An asparagine flanked by a lysine and an arginine marks one loop of this site on the M48 family metallopeptidase from Nitrososphaera viennensis.

Target sequence: MMMLKTRHGKSTITYTVIRGKRIKTSEIIIEKGKVVIRTPPDKPLEEIEKIIQKKAEWILKKQQEYKRLAHQIARPTFKPDSTLPYLGKNYPLYIMGGRSQDKLRFVNGEFLATTKSQNPSEKAIRKLYQEWLMKSAMPIMRDSVKFYANRLGVKPQRVIIKDLKNRWGSATKSGTVNLNVNLLKAPQDVIDYIVLHELCHFEIKDHSHHFWNLLHKFMPSYEKRIEWLRVNAGNLI

Starting minibinder, 81 residues: DDLDDLDDLEDFDEDNVDDFFGFVDPGDDEVRDALELFKALFKEAREKDDKELFKAVYKAYSAFRQYWARNLASREVLRVQ

The two are predicted to dock like this:
């Protein structure tokens, strides 16, 4: 694996070359701001550099987008003086042991956990947070569904919020909208994107041009929500 | 981490295994191949009404989805000559 550099204007692009027998055409990959080019085994380094230069503006744009979006949500550790995500921000967690009940509250931009145990486990705090997310998600997500369903002219039969393992949401033929509770960690506009996406399936079942045109009509900024999810989804689950 | 949520299994659309909410192109040939394999396995299980196979494939897909979300979803891929 070789690390190479090339200049584009005032910027320097650092990239890694990966060669493989199964690689049919060259691919530029931006992963967490790092530039990798995967290429057939016999492509000269000089041609690789020309490819990087030809796409330099795209590369630099994607690196800037990642830098802007990265680290907005941290995975919780559930330790004293750590943070918990809520609506796209990380808020301080304070743990007060030796109290009358186990409860998590969000007050004045802070998470306050009271626990019966003097020194609660990380698992215990995680449980309180998940319960808190479930309770807090209900009004927020149902209001979003109500808002967009009204604008689309669709009538969901039910809104169910639960911990989904494989998706952010679904819309059933019976009119149920399922939403992933972990979305409550994301900014409201990302939550709204997922809600709108599922409601659009009441009109268009697949992901054709018609689906995206319908979605764009009600949320022209939807691609920005997708980019946020691309960068941050791993920290939501 | 129990995946006994049968409502999710009944509503799962195997034609949309690559729907990560806006990821139109997974961008990586190996990821794309894996998704096509999952799609084929889901379809086979449903055609044969083999609920145990479907559940097993769903668990494997769930693990792959979580791995992908944490490690691969942030990739941007551009195919060039």
């Amino acid at each position: 694996m070789m690390m190479l550099k090339t200049r584009h204007g005032k910027s320097t692009i650092t990239y890694t070359v990966i060669r493989g027998k199964r690689i049919k055409t060259s691919e530029i990959i931006i992963e967490k701001g790092k530039v990798v080019i995967r290429t057939p085994p016999d492509k000269p380094l000089e041609e690789i550099e020309k490819i990087i230069q030809k796409k330099a503006e795209w590369i630099l744009k994607k690196q800037q987008e990642y830098k802007r979006l990265a680290h907005q949500i941290a995975r919780p550790t559930f330790k004293p003086d750590s943070t918990l995500p809520y609506l796209g921000k990380n808020y301080p967690l304070y743990i007060m042991g030796g109290r009358s009940q186990d409860k998590l509250r969000f007050v004045n931009g802070e998470f306050l956990a009271t626990t019966k145990s003097q020194n609660p486990s990380e698992k215990a705090i995680r449980k309180l947070y998940q319960e808190w997310l479930m309770k807090s998600a209900m009004p927020i997500m149902r209001d979003s569904v109500k808002f967009y369903a009204n604008r689309l002219g669709v009538k969901p039969q039910r809104v169910i919020i639960k911990d989904l393992k494989n998706r952010w949401g679904s819309a059933t033929k019976s009119g149920t909208v399922n939403l992933n509770v972990n979305l409550l960690k994301a900014p409201q506009d990302v939550i709204d994107y997922i809600v709108l996406h599922e409601l659009c399936h009441f009109e268009i079942k697949d992901h054709s041009h018609h689906f995206w045109n319908l979605l764009h009509k009600f949320m022209p900024s939807y691609e920005k929500r997708i980019e946020w999810l691309r960068v941050n989804a791993g920290n939501l689950i | 981490d129990d995946l006994d949520d049968l409502d999710d299994l009944e509503d799962f659309d195997e034609d949309n295994v690559d729907d990560f909410f806006g990821f139109v192109d997974p961008g990586d040939d190996e990821v794309r191949d894996a998704l096509e394999l999952f799609k084929a396995l889901f379809k086979e299980a449903r055609e044969k009404d083999d609920k145990e196979l479907f559940k097993a494939v769903y668990k494997a897909y769930s693990a792959f989805r979580q791995y992908w979300a944490r490690n691969l979803a942030s990739r941007e891929v551009l195919r060039v000559q």

That asparagine, target Asn166, meets the binder's fourth helix. The binder's acidic first helix faces target Lys162 and Arg167, while its C-terminal strand pairs with the target strand running from Ser26 to Ile30. Every structure here is computed, and every outcome is a prediction drawn from the modelled interface, with nothing measured. Each mutant is made from the best binder so far, the incumbent, and compared with it.

### Mutant 1: Arg75→Glu

Binder Arg75, in the loop before the strand, forms a salt bridge with target Glu31 and hydrogen-bonds through its backbone to target Arg230. With Arg75→Glu, the complex is predicted to form less readily. No reliable pose emerges, but repulsion from Glu31 is a plausible cause.

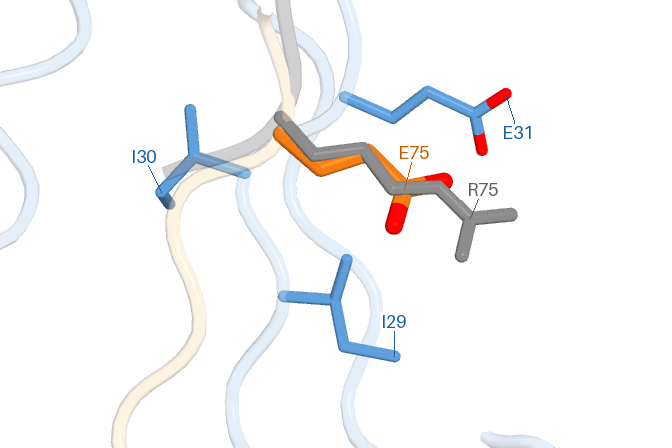
Arg75→Glu near target Ile29, Ile30 and Glu31, with the old side chain gray, the new one orange and target residues blue. Each close-up shows one of several predicted models, with close polar atoms joined by dashes; the description keeps to bonds found in a majority of the models.

### Mutant 2: Val24→Ile

Binder loop residue Val24 rests against target Trp212. Against the incumbent, Val24→Ile likely ties on predicted binding. The isoleucine only grazes target Arg230, suggesting that the Trp212 contact is dispensable.

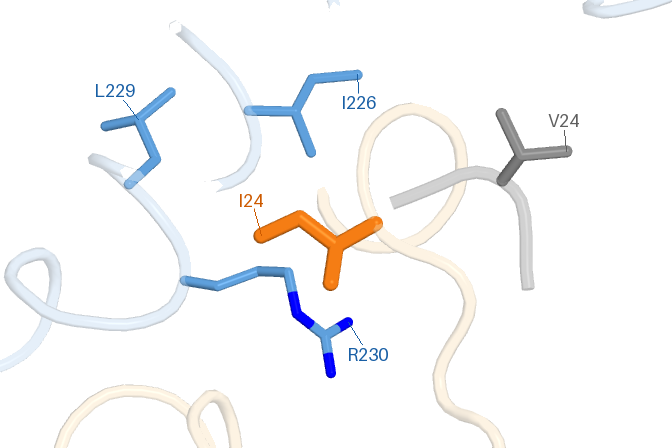
Val24→Ile near target Ile226, Leu229 and Arg230, with the old binder overlaid on the new pose.

### Mutant 3: Asp29→Asn

Asp29, in the binder's third helix, lies near another acid, target Glu27. With asparagine here, the binder is expected to bind just as strongly. A hydrogen bond to Glu27 replaces the repulsion, but binder Glu76 loses its salt bridge to target Lys62, perhaps cancelling the benefit.

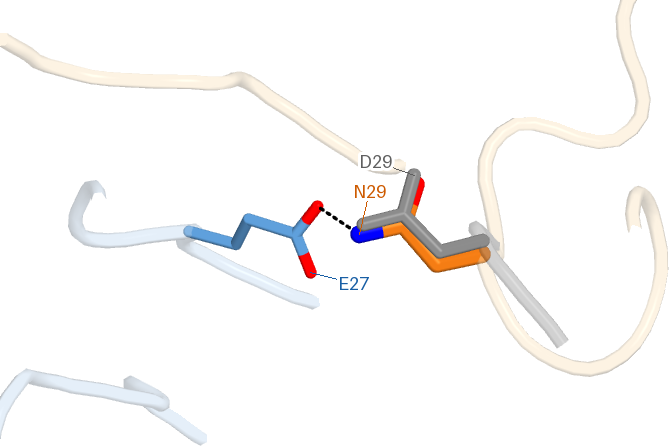
Asp29→Asn beside target Glu27.

### Mutant 4: Asn71→Arg

Asn71, in the binder's fourth helix, brushes target Glu31. The model says Asn71→Arg leaves the interface about as strong. The arginine finds no lasting partner. Elsewhere, binder Asp11 gains hydrogen bonds while binder Asp8 loses salt bridges, possibly an even trade.

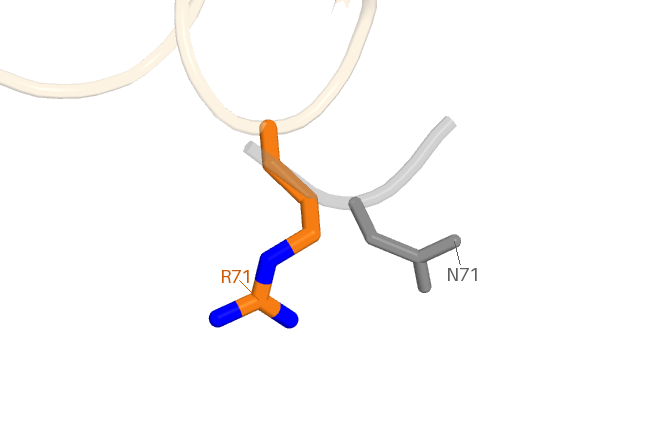
Asn71→Arg, with the old binder overlaid on the new pose and no target residue close enough to draw.

### Mutant 5: Arg75→Pro

The incumbent's Arg75 still contacts target Glu31 and Arg230. Carrying Arg75→Pro, the binder is impaired in predicted binding. There is no trustworthy pose to inspect. Both proline and glutamate remove the positive charge, which may explain their shared result, and proline also constrains the backbone.

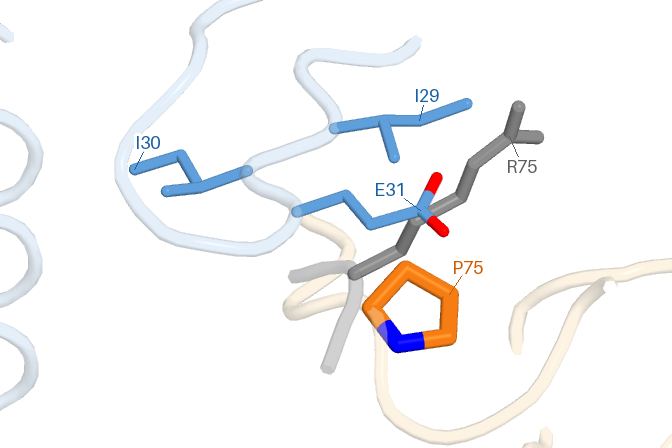
Arg75→Pro near target Ile29, Ile30 and Glu31.

### Mutant 6: Val77→Met

On the binder's strand, Val77 lies against target Glu27 and Ile29. After Val77→Met, the complex is predicted to form as readily. Methionine keeps both partners, so its length apparently adds little. Binder Arg75 loses its salt bridge and backbone hydrogen bond, so those bonds alone probably do not explain mutants 1 and 5.

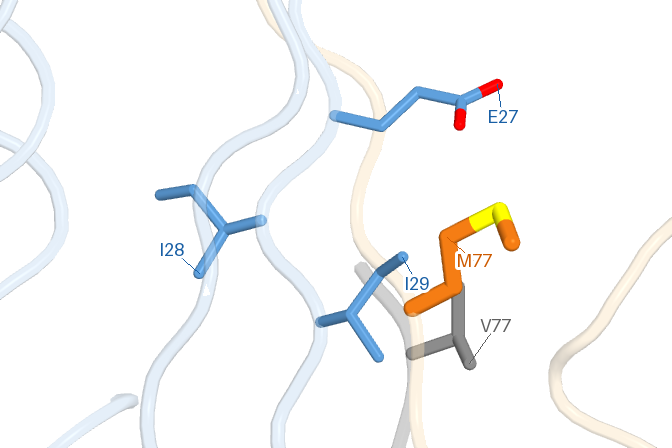
Val77→Met alongside target Glu27, Ile28 and Ile29.

### Mutant 7: Gly27→Tyr

Binder Gly27 sits in a loop with no consistent target contact. Gly27→Tyr is a predicted tie with the incumbent. The tyrosine finds no partner either, presumably because the target is out of reach.

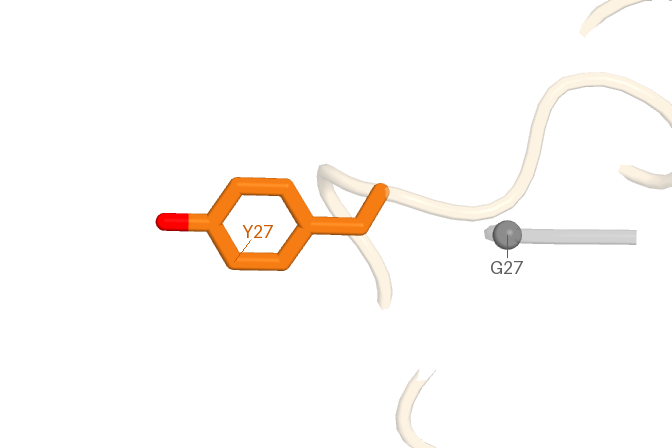
Gly27→Tyr, with no target residue near enough to show.

### Mutant 8: Asn16→Gln

Asn16, in the binder's second helix, skims target Lys205 and His207. With glutamine here, the binder is expected to hold the target just as strongly. The longer amide makes only glancing contact with target Arg167 and Ala171, apparently exchanging one marginal arrangement for another.

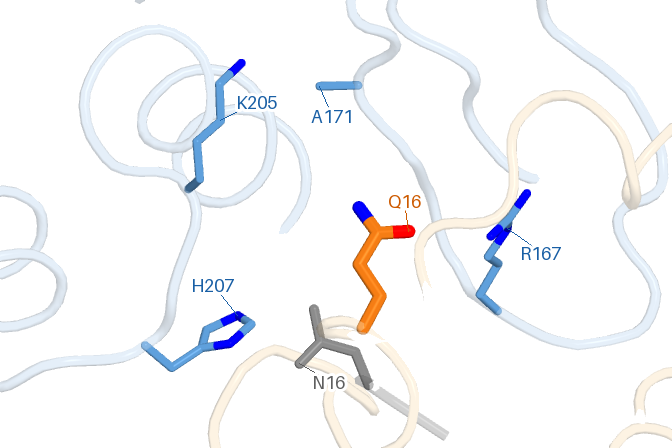
Asn16→Gln among target Arg167, Ala171, Lys205 and His207.

### Mutant 9: Asn16→Asp

The same binder Asn16, lightly touching target Lys205 and His207, now becomes an acid. The model says Asn16→Asp strengthens the interface, and this mutant becomes the incumbent.

Asp16 settles against target Arg167 and forms a salt bridge with it. Binder Asp11 also pairs with that arginine, while binder Asp8 trades target Lys162 for Leu164 and the Asn166 backbone. Since neutral glutamine only ties, negative charge beside this basic loop is the likely advantage.

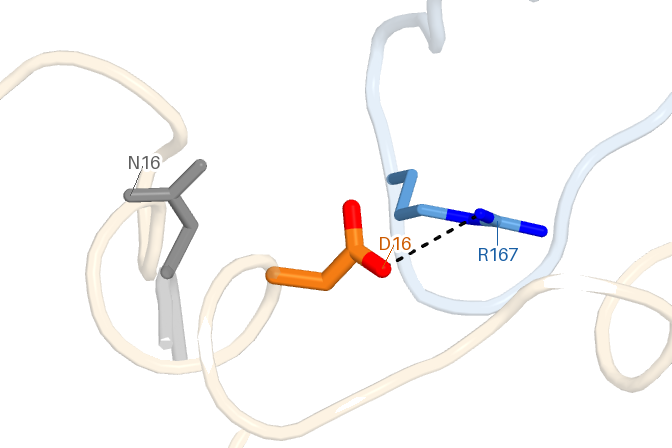
Asn16→Asp beside target Arg167, with the old binder overlaid on the new pose.

### Mutant 10: Arg65→Trp

Arg65, in the binder's fourth helix, leans on target Asn166 and hydrogen-bonds to the backbone of target Lys165 and Asn166. Carrying Arg65→Trp, the binder is greatly improved in predicted binding, and the mutation joins Asp16 in the incumbent.

The tryptophan keeps a hydrogen bond to the Asn166 backbone and spreads across target Lys165, Asn166, Arg167, Trp168 and Ile237. An indole offers a broad packing face plus an NH donor, which probably suits this loop. Removing a positive charge from basic surroundings may also help.

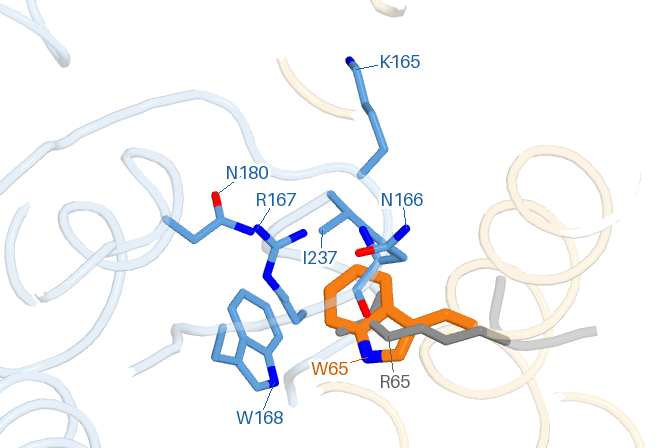
Arg65→Trp among target Lys165, Asn166, Arg167, Trp168, Asn180 and Ile237.

### Mutant 11: Tyr61→Leu

One helical turn away, binder Tyr61 also rests on target Asn166. With Tyr61→Leu, the modelled complex forms as readily. Leucine scarcely reaches Asn166, but binder Phe20 now contacts target Asn166 and Arg167, possibly compensating for the missing ring.

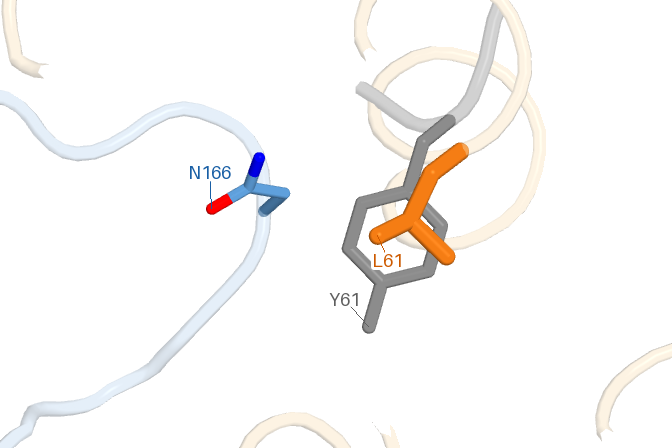
Tyr61→Leu beside target Asn166.

### Mutant 12: Leu78→Tyr

Binder Leu78 pairs its backbone with target Ile28 and lays its side chain against target Lys55 and Trp58. Leu78→Tyr likely ties on computed binding. Tyrosine preserves all of this and adds packing against Ile28, which binder Val80 gives up. The position seems to accept either bulky residue.

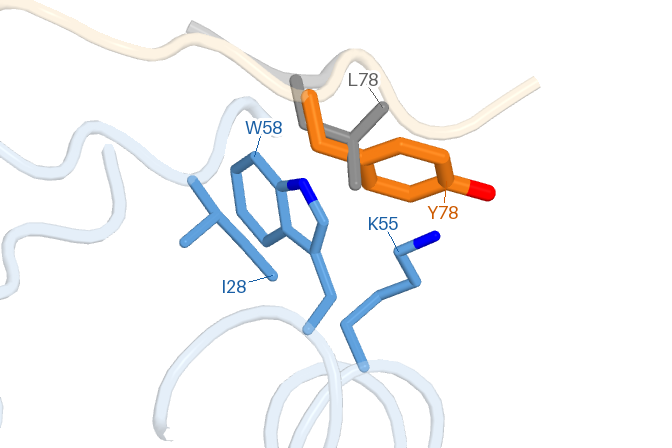
Leu78→Tyr with target Ile28, Lys55 and Trp58.

### Mutant 13: Ser74→Asn

Binder loop residue Ser74 shares a backbone hydrogen bond with target Arg230. The Ser74→Asn binder is predicted to bind just as strongly. Asparagine retains that bond, adds one to the target Lys32 backbone, and touches target Tyr66 and Val231. The extra contacts bring no evident gain.

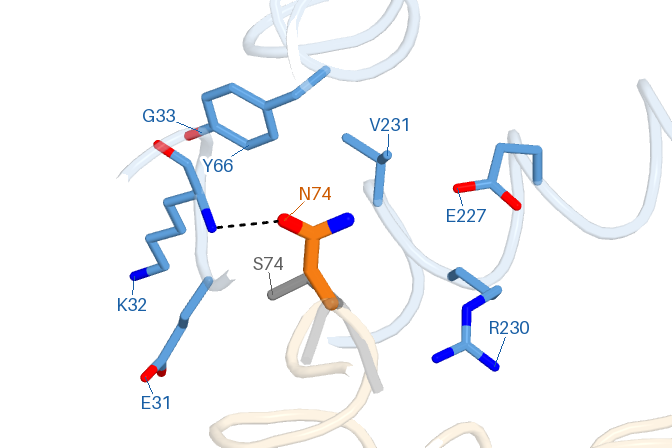
Ser74→Asn near target Lys32, Tyr66, Arg230 and Val231.

### Mutant 14: Leu3→Ile

Leu3, in the binder's first helix, has no persistent target partner. The model says Leu3→Ile leaves the interface intact. Isoleucine has no partner either, which probably explains why this conservative swap matters so little.

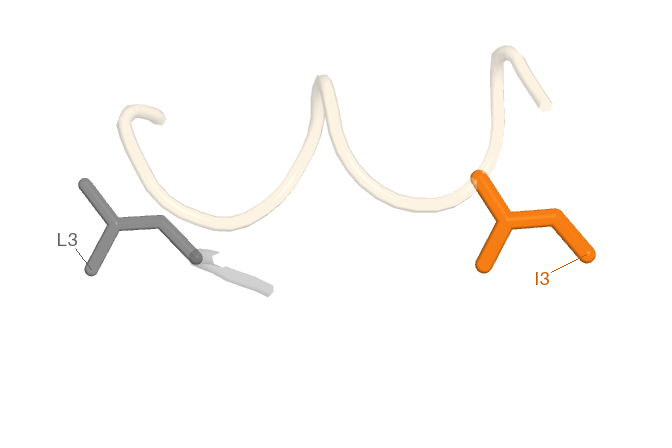
Leu3→Ile, with the old binder overlaid on the new pose and no target residue in drawing range.

### Mutant 15: Tyr58→Phe

Tyr58, in the binder's fourth helix, hydrogen-bonds to target Asn166 in the starting design but only grazes it in the incumbent. Carrying Tyr58→Phe, the binder is improved in predicted binding, so Phe58 is kept alongside Asp16 and Trp65.

Phenylalanine touches Asn166 just as lightly, so local contacts do not explain the gain. Elsewhere, the binder's Phe23 backbone bonds to target Arg230, and binder Glu30 forms a salt bridge with target Arg38. Dropping the hydroxyl may let the binder seat a little differently.

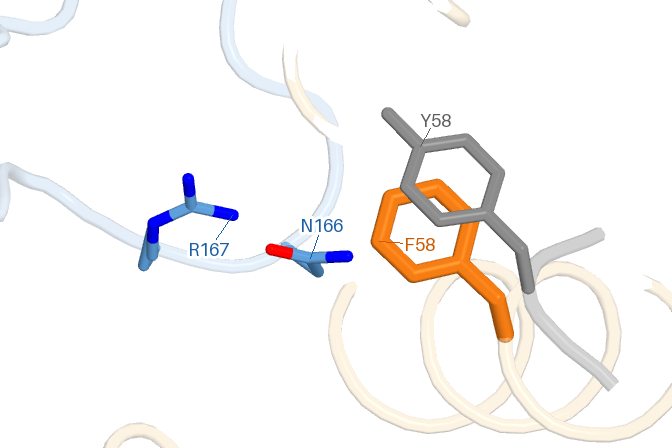
Tyr58→Phe near target Asn166 and Arg167.

### Mutant 16: Phe20→Asn

Phe20, in the binder's second helix, makes no stable target contact. After Phe20→Asn, the complex is predicted to form less readily. Although asparagine reaches target Arg167, binder Phe23 loses its contacts with target Trp168 and Arg230. The ring at position 20 may support the local fold that positions Phe23.

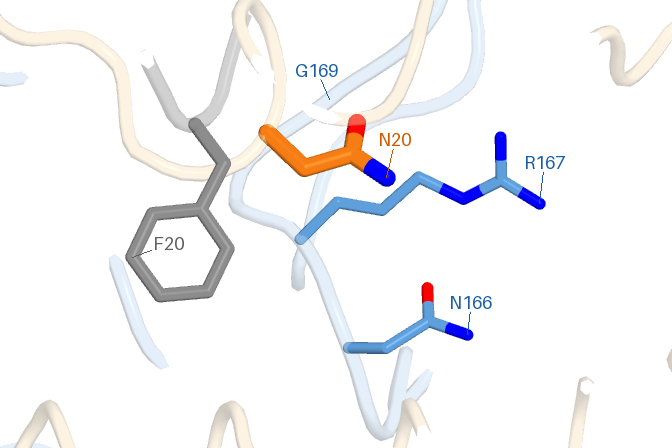
Phe20→Asn near target Asn166, Arg167 and Gly169.

### Mutant 17: Ser74→Gly

In this incumbent, binder Ser74 touches target Tyr66 and hydrogen-bonds to the backbones of target Lys32 and Arg230. Ser74→Gly likely loses on predicted binding. Glycine keeps only the Arg230 bond, and nearby binder Arg70 and Ala73 lose backbone hydrogen bonds. Since asparagine is tolerated, a small polar side chain probably steadies a loop that glycine leaves too flexible.

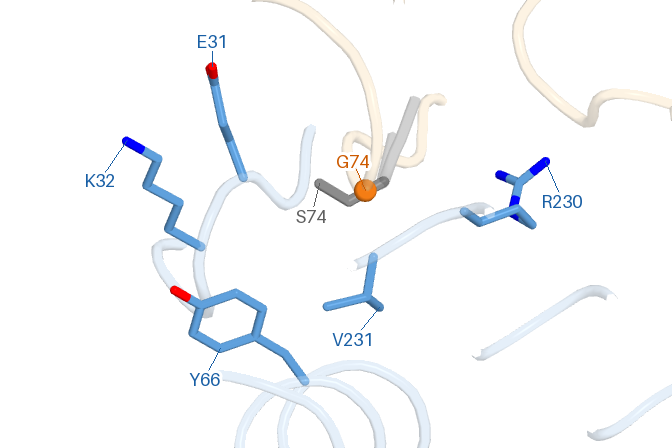
Ser74→Gly near target Lys32, Tyr66, Arg230 and Val231.

### The resulting binder

The best design is Asn16→Asp/Tyr58→Phe/Arg65→Trp, predicted to bind far better than the starting binder.

Final sequence: DDLDDLDDLEDFDEDDVDDFFGFVDPGDDEVRDALELFKALFKEAREKDDKELFKAVFKAYSAFWQYWARNLASREVLRVQ

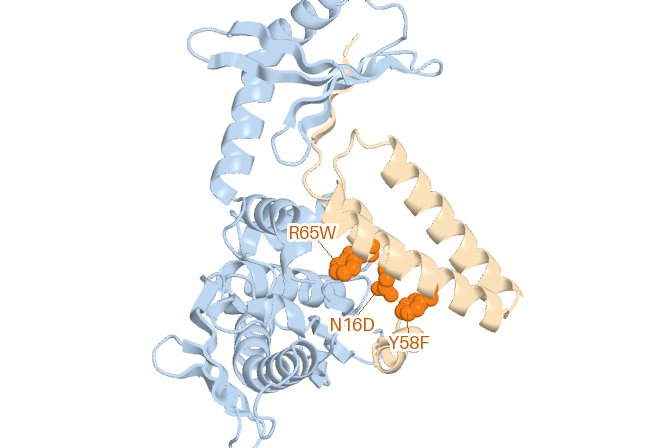
The whole complex, with the target pale blue, the binder pale orange and the side chains of Asn16→Asp/Tyr58→Phe/Arg65→Trp as orange spheres.

### What this target wants

The predictions favor, above all, tryptophan at binder position 65, covering the target's Lys165–Trp168 loop and Ile237. They also favor aspartate at binder position 16, although its salt bridge to target Arg167 is absent from the final model, and phenylalanine over tyrosine at 58.

The modelled interface also rests on binder Phe23, set against target Trp168, Ile226 and Leu229, and on the binder's strand. There, Glu76, Leu78 and Val80 pair with the target backbone, presenting an acid to target Lys62 and hydrophobic side chains to target Trp58 and Ile51. Of these binder positions, only 78 is tested, and it also accepts tyrosine.

Elsewhere on the binder, the predictions favor keeping arginine at 75, serine or asparagine at 74, and phenylalanine at 20. They argue against glutamate or proline at 75, glycine at 74, and asparagine at 20, where even a residue with no lasting target contact appears to matter.